# Recognition of Exodeoxyribonuclease 7 Small Subunit by a Nanobody

The target was exodeoxyribonuclease 7 small subunit from Alphaproteobacteria.

Target sequence: MTDLGTIEEMSFEQAMAELEKTVNRLESGDTPLDESIRLFEYGSRLKKRCEFTLKAAQEKIEKITLDANGVPEGVEEAPF

Starting nanobody, numbered sequentially along its chain: EVQLVESGGGLVQAGGSLRLSCVASGIKFSIALLAWYRQPPGNERDWVATIFIDSPNYADSVKGRFTVSRDNAKNTLYLQMNSLEPEDTATYYCWDDETDIWGQGTLVTVSS

This is the structural model for those sequences.
Amino acid sequence: MTDLGTIEEMSFEQAMAELEKTVNRLESGDTPLDESIRLFEYGSRLKKRCEFTLKAAQEKIEKITLDANGVPEGVEEAPF
Amino acid sequence: EVQLVESGGGLVQAGGSLRLSCVASGIKFSIALLAWYRQPPGNERDWVATIFIDSPNYADSVKGRFTVSRDNAKNTLYLQMNSLEPEDTATYYCWDDETDIWGQGTLVTVSS
Repeated sequence: MTDLGTIEEMSFEQAMAELEKTVNRLESGDTPLDESIRLFEYGSRLKKRCEFTLKAAQEKIEKITLDANGVPEGVEEAPF
Repeated sequence: EVQLVESGGGLVQAGGSLRLSCVASGIKFSIALLAWYRQPPGNERDWVATIFIDSPNYADSVKGRFTVSRDNAKNTLYLQMNSLEPEDTATYYCWDDETDIWGQGTLVTVSS
């Protein structure tokens, strides 16, 4: 069973795109208070999803690089 | 009181189309995070699509075939299903994130 949270089903790309839209709407500055609270909550959950998927990808890339060469080759962030 | 009521399910041949509706009451519909899930016979509930305000997202298995939308004036969430396949056979549920309330479901059967 997959998680019930629909945000946790999103790919990195989906979550990142949604986060960008959410931030842009918040930055507009004319959103009613109750909508702003929902946008902030949504954005916070999307940020966590992006961080989770990015960390998992970084760990996978580091493992692949080490397996191939035994020494990390400029491991900071994979090219995106 | 929060209620979600699905309708529009039925029997359809492969390649066909159906539109599901979910009428919501007791929530602030215009700012709700709403989703469609489906439960194939004998299987677990799977995510189908999510919509927040006017921003939809889809599971890979339905992308390009299904469209989620909402009508804030009618407090109704829609799922337009095109190019249906037998694998789409399931009970479809709508869900509200804030309340964690599910509808009773509407059965969609796609015959080959």

Every structure and binding outcome here was predicted by computation, not measured.

## Design 1: F52L

In the binder's CDR2 loop, F52 rested against target residues R38, L39 and Y42, and the edit replaced it with leucine. The F52L form was predicted to grip the target less tightly than the starting design, which remained the running best.

The variant could not be placed reliably on the target. Leucine is hydrophobic but lacks a flat ring, which probably fitted better against Y42 and the long side chain of R38.

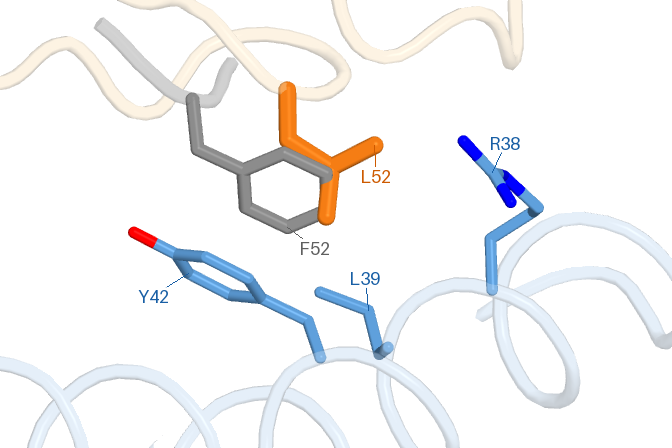
The F52L edit, with the old side chain in gray, the new one in orange, and target residues R38, L39 and Y42 in blue. In every panel, a dashed line is a polar contact in that particular model; the text goes by what most predictions agree on, which may be fewer bonds.

## Design 2: D54N

Binder residue D54, also in CDR2, formed a salt bridge with target R25 and was changed to asparagine. Introducing D54N decreased the predicted affinity, and the edit was dropped.

No dependable bound structure emerged. Because asparagine has nearly the shape of aspartate without its charge, the loss of attraction to R25 was the likely cause.

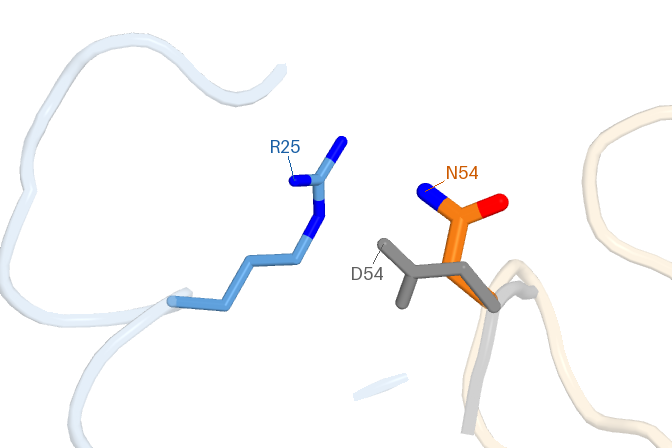
The D54N edit beside target R25.

## Design 3: F52Y

This edit added a hydroxyl to binder F52, the ring lying against target R38, L39 and Y42. The computed change in binding was a large decrease, so the starting design stood.

The new contacts were uncertain. An aromatic ring alone was evidently insufficient, and the hydroxyl may have crowded the site or been buried without a hydrogen-bond partner.

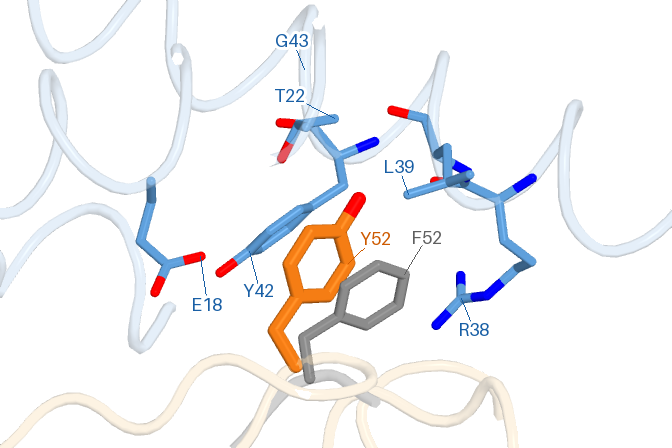
F52Y laid onto the earlier design's pose, among target E18, T22, R38, L39, Y42 and G43.

## Design 4: D54W

Tryptophan took the place of binder D54, the salt-bridge partner of target R25. The D54W form was predicted to hold the target far less tightly and was discarded.

Its position on the target was unresolved. Like asparagine, tryptophan removed the negative charge, and its bulk plausibly added a further penalty.

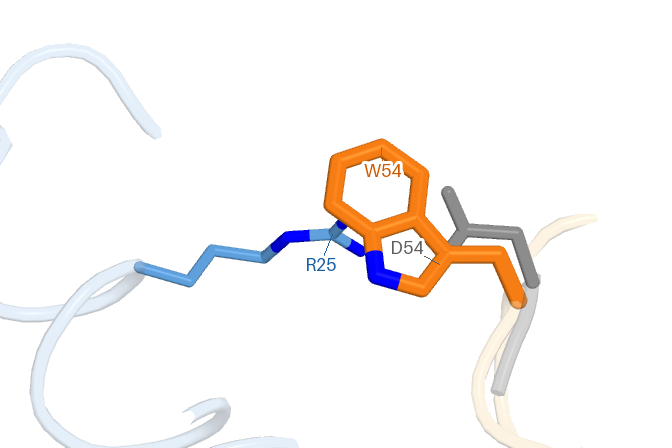
D54W superimposed on the earlier design's pose, with target R25.

## Design 5: F52M

Binder F52 was exchanged for methionine, offering a flexible chain to target R38, L39 and Y42. Introducing F52M lowered the modelled affinity, leaving the running best unchanged.

The model gave no trustworthy arrangement of the complex. Together with leucine and tyrosine, methionine suggested that this site preferred a side chain both flat and nonpolar.

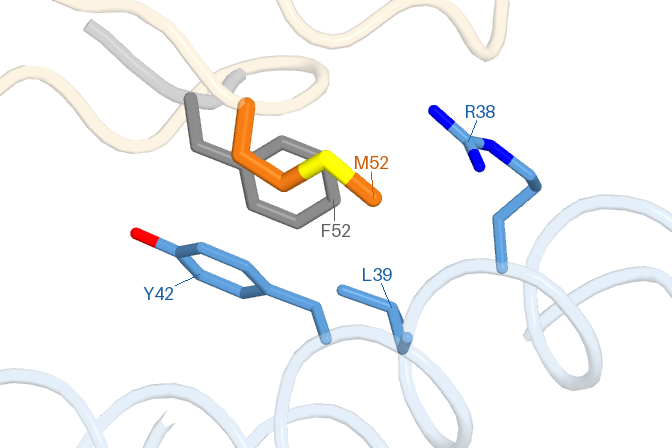
The F52M edit with target R38, L39 and Y42.

## Design 6: I53L

In CDR2, binder I53 lay against target R25 and E35 and was replaced by its isomer leucine. The predicted change in binding was an increase, and this design became the running best.

L53 kept both contacts and also reached target L39. Moving the branch one carbon farther from the backbone probably extended the hydrophobic patch beside binder F52, which touched the same leucine.

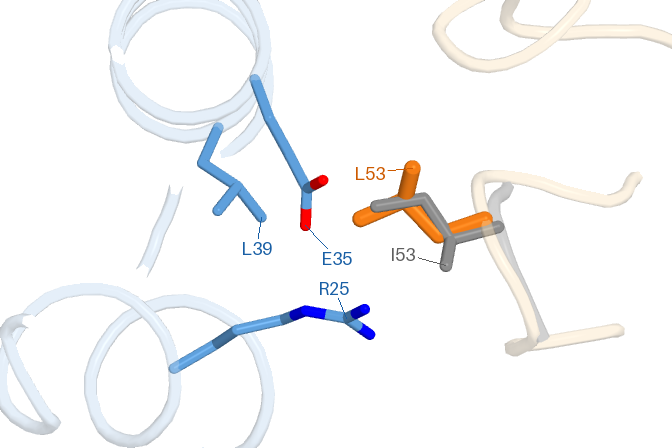
The I53L edit with target R25, E35 and L39.

## Design 7: N57D

With I53L in place, binder N57 in CDR2 was changed to aspartate. It had touched target M10 and E18 and hydrogen-bonded to the latter. The N57D form was expected to grip far less tightly than the running best and was set aside.

No reliable contacts could be assigned. An amide can donate a hydrogen bond to glutamate, whereas aspartate would presumably lose that bond and repel E18.

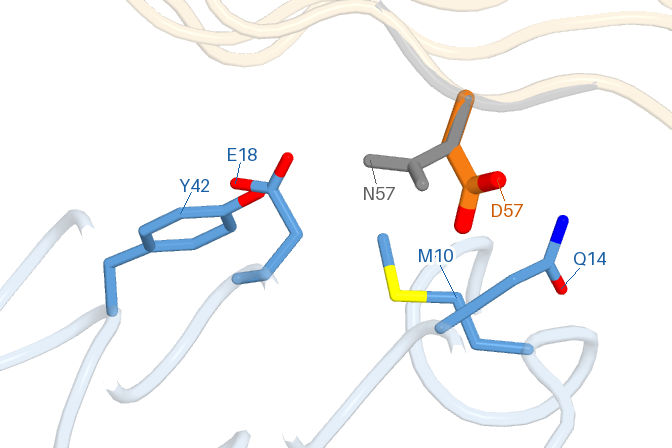
N57D laid onto the earlier design's pose, with target M10, Q14, E18 and Y42.

## Design 8: I31L

Binder I31, in CDR1, contacted target D34, E35 and R38, and its backbone hydrogen-bonded to R38. Introducing I31L increased the predicted affinity, so the running best now carried I31L and I53L.

L31 had the same partners and the same backbone bond, so the contacts did not explain the gain. A subtly better fit against the target helix was one possibility.

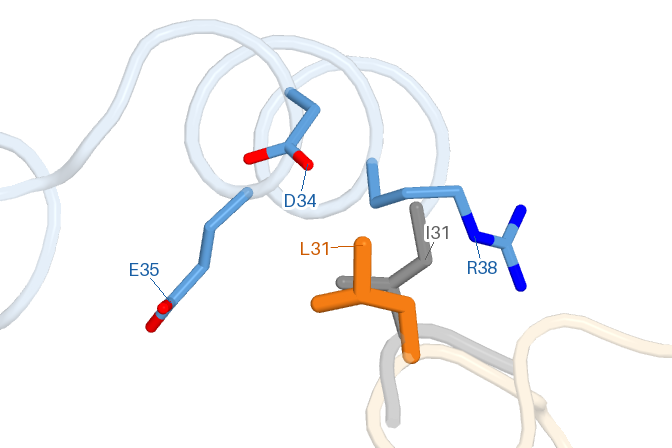
The I31L edit with target D34, E35 and R38.

## Design 9: P56R

Binder P56 in CDR2 only grazed target E18, and the edit made it arginine. Computed binding fell steeply, and proline was retained.

R56 found no lasting partner on the target. Elsewhere, binder L33 lost touch with target T6 and I7, and binder Y37 lost its hydrogen bond to target E9. Proline restricts the backbone, so it may have held the loop in a shape that seated the whole binder.

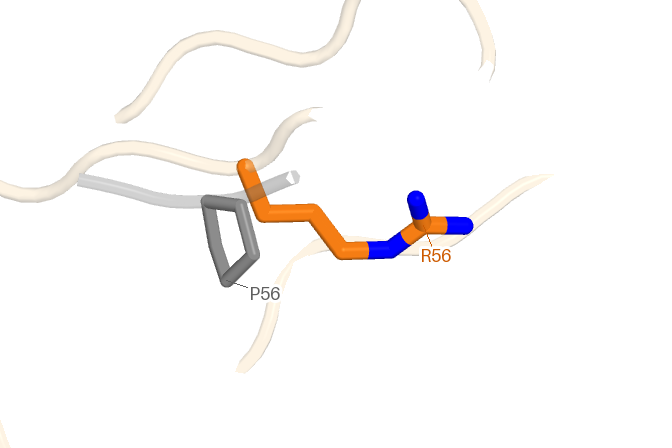
The P56R edit, with no target residue near enough to be drawn.

## Design 10: F52L

Leucine again replaced binder F52, which still met target R38, L39 and Y42, this time alongside I31L and I53L. This form was predicted to grip far less tightly than the running best and was rejected.

The bound arrangement was again uncertain. The two nearby leucines apparently could not compensate for the missing ring.

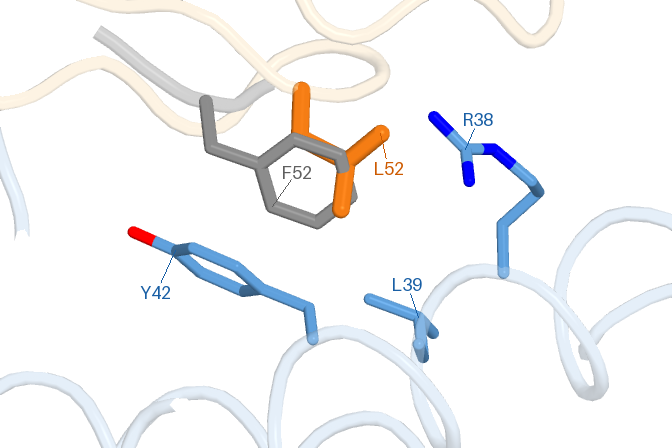
The F52L edit beside target R38, L39 and Y42.

## Design 11: W95F

In CDR3, binder W95 sat against target G5 and T6 and was reduced to phenylalanine. Introducing W95F raised the modelled affinity, and the edit joined I31L and I53L in the running best.

F95 touched only T6, while binder D97 gained contact with that threonine and a hydrogen bond to its backbone. The smaller ring may have allowed CDR3 to settle closer to this part of the target.

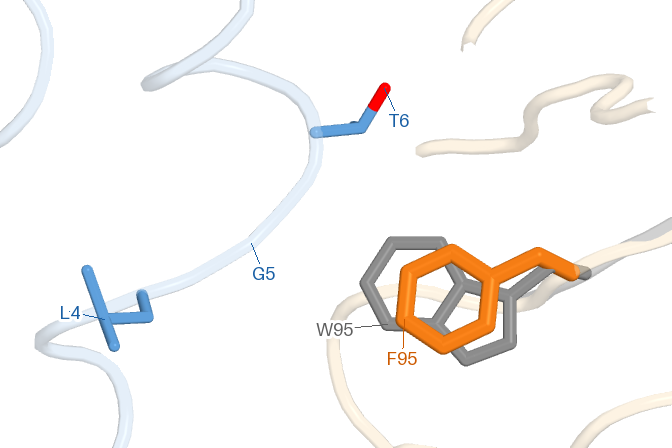
The W95F edit with target L4, G5 and T6.

## Design 12: A35I

Binder A35 in CDR1 touched target T6 and was enlarged to isoleucine. The predicted effect on binding was a large decrease, and alanine stayed.

I35 still met T6, but binder L33 parted from target T6 and I7, and binder Y37 no longer leaned on target E9. The added bulk probably acted as a wedge, displacing this stretch of the target.

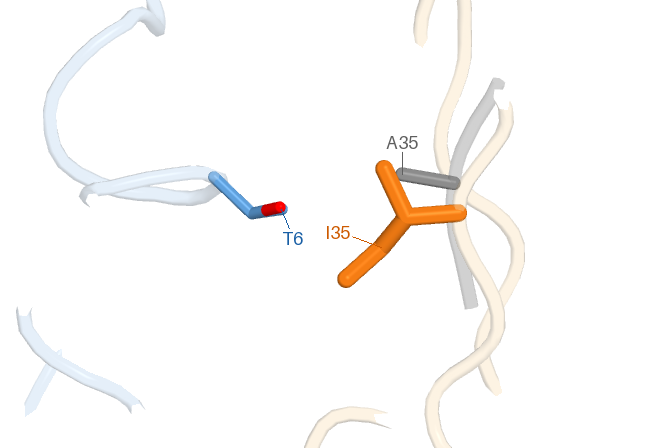
The A35I edit beside target T6.

## Design 13: L33I

Binder L33 in CDR1 spanned target T6, I7 and Y42 and was switched to isoleucine. The L33I form was predicted to grip about as tightly as the running best, which kept its leucine.

I33 retained only the contact with Y42. This suggested that the contacts from this position to T6 and I7 were dispensable, and that their loss alone did not account for the P56R and A35I results.

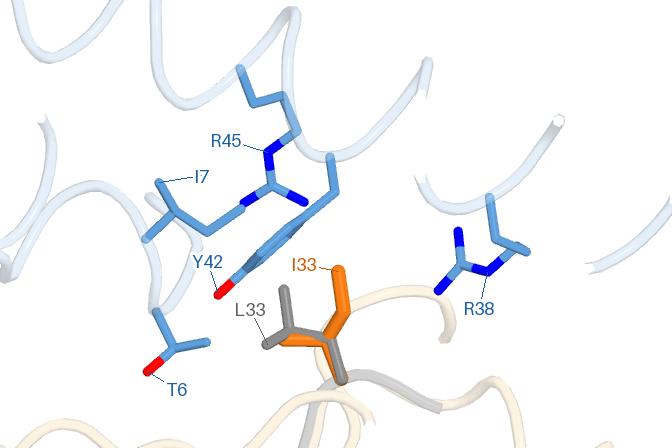
The L33I edit with target T6, I7, R38, Y42 and R45.

## Design 14: N57E

Glutamate replaced binder N57, which lay against target M10 and E18 and hydrogen-bonded to E18. Introducing N57E greatly decreased the predicted affinity, and the edit was not kept.

The complex could not be modelled with confidence. Both acidic replacements had now fared similarly despite their different lengths, pointing to repulsion from E18 and the loss of a hydrogen-bond donor.

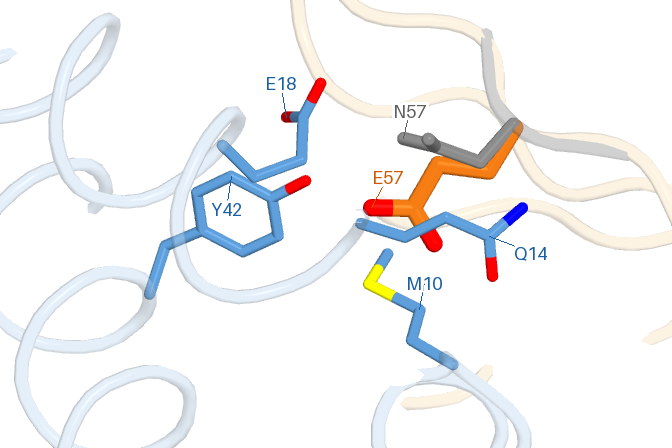
N57E superimposed on the earlier design's pose, with target M10, Q14, E18 and Y42.

## Design 15: L33W

Binder L33, in contact with target T6, I7 and Y42, was enlarged to tryptophan. The computed change in binding was a sharp decline, and the running best stood.

Where the variant would sit remained unclear. A space that accepted leucine or isoleucine was probably too small for an indole ring.

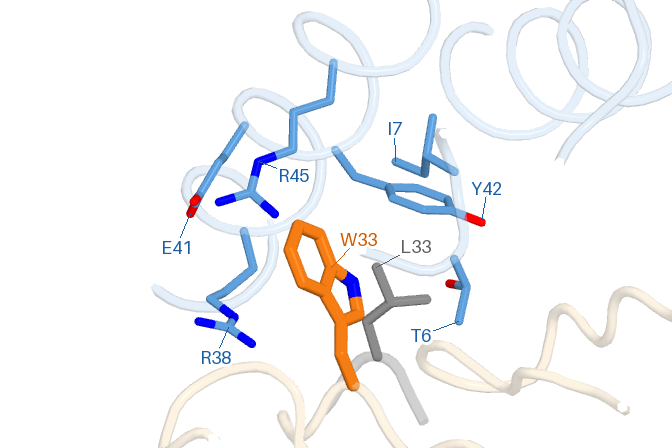
The L33W edit with target T6, I7, R38, E41, Y42 and R45.

## Design 16: L33P

Proline was substituted for binder L33 at its contact with target T6, I7 and Y42. The L33P form was predicted to hold the target far less tightly, so leucine remained.

No convincing binding geometry was found. Proline has a shorter reach and no backbone amide hydrogen, so it may have both lost contact with Y42 and distorted the binder's backbone.

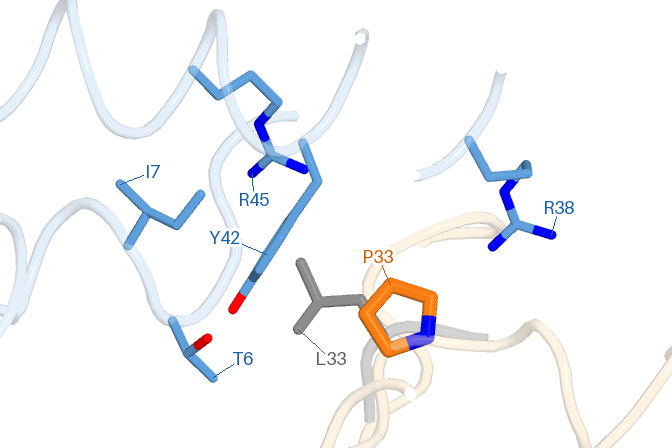
The L33P edit with target T6, I7, R38, Y42 and R45.

## The overall best design

The best design combined I31L, I53L and W95F. It was predicted to bind far better than the starting nanobody, and its interface was modelled with confidence.

Final sequence: EVQLVESGGGLVQAGGSLRLSCVASGIKFSLALLAWYRQPPGNERDWVATIFLDSPNYADSVKGRFTVSRDNAKNTLYLQMNSLEPEDTATYYCFDDETDIWGQGTLVTVSS

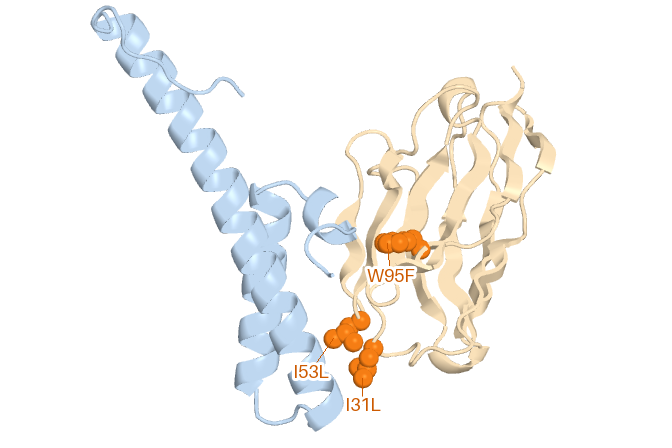
The whole final complex, with the target in pale blue, the binder in pale orange, and the side chains that differ from the start as orange spheres.

## What this target wants from a binder

The predictions favored a closely fitted nonpolar center. This meant phenylalanine at binder position 52 against target R38, L39 and Y42, leucines at 31 and 53, and leucine or isoleucine at 33. Near target T6, they preferred modest size, with alanine over isoleucine at binder position 35 and phenylalanine over tryptophan at 95.

Around that center, they favored a negative charge at binder position 54 facing target R25, a neutral hydrogen-bond donor at 57 facing target E18, and proline at 56. The final model also paired binder K28, D97 and E98 with target D34, R45 and R38, respectively, although no edit tested those salt bridges.

The predictions argued against replacing binder F52 or P56, removing the charge at 54, placing an acid at 57, adding bulk at 33 or 35, and putting proline at 33. Every predicted gain came from a conservative change in the shape or size of a hydrophobic side chain already touching the target.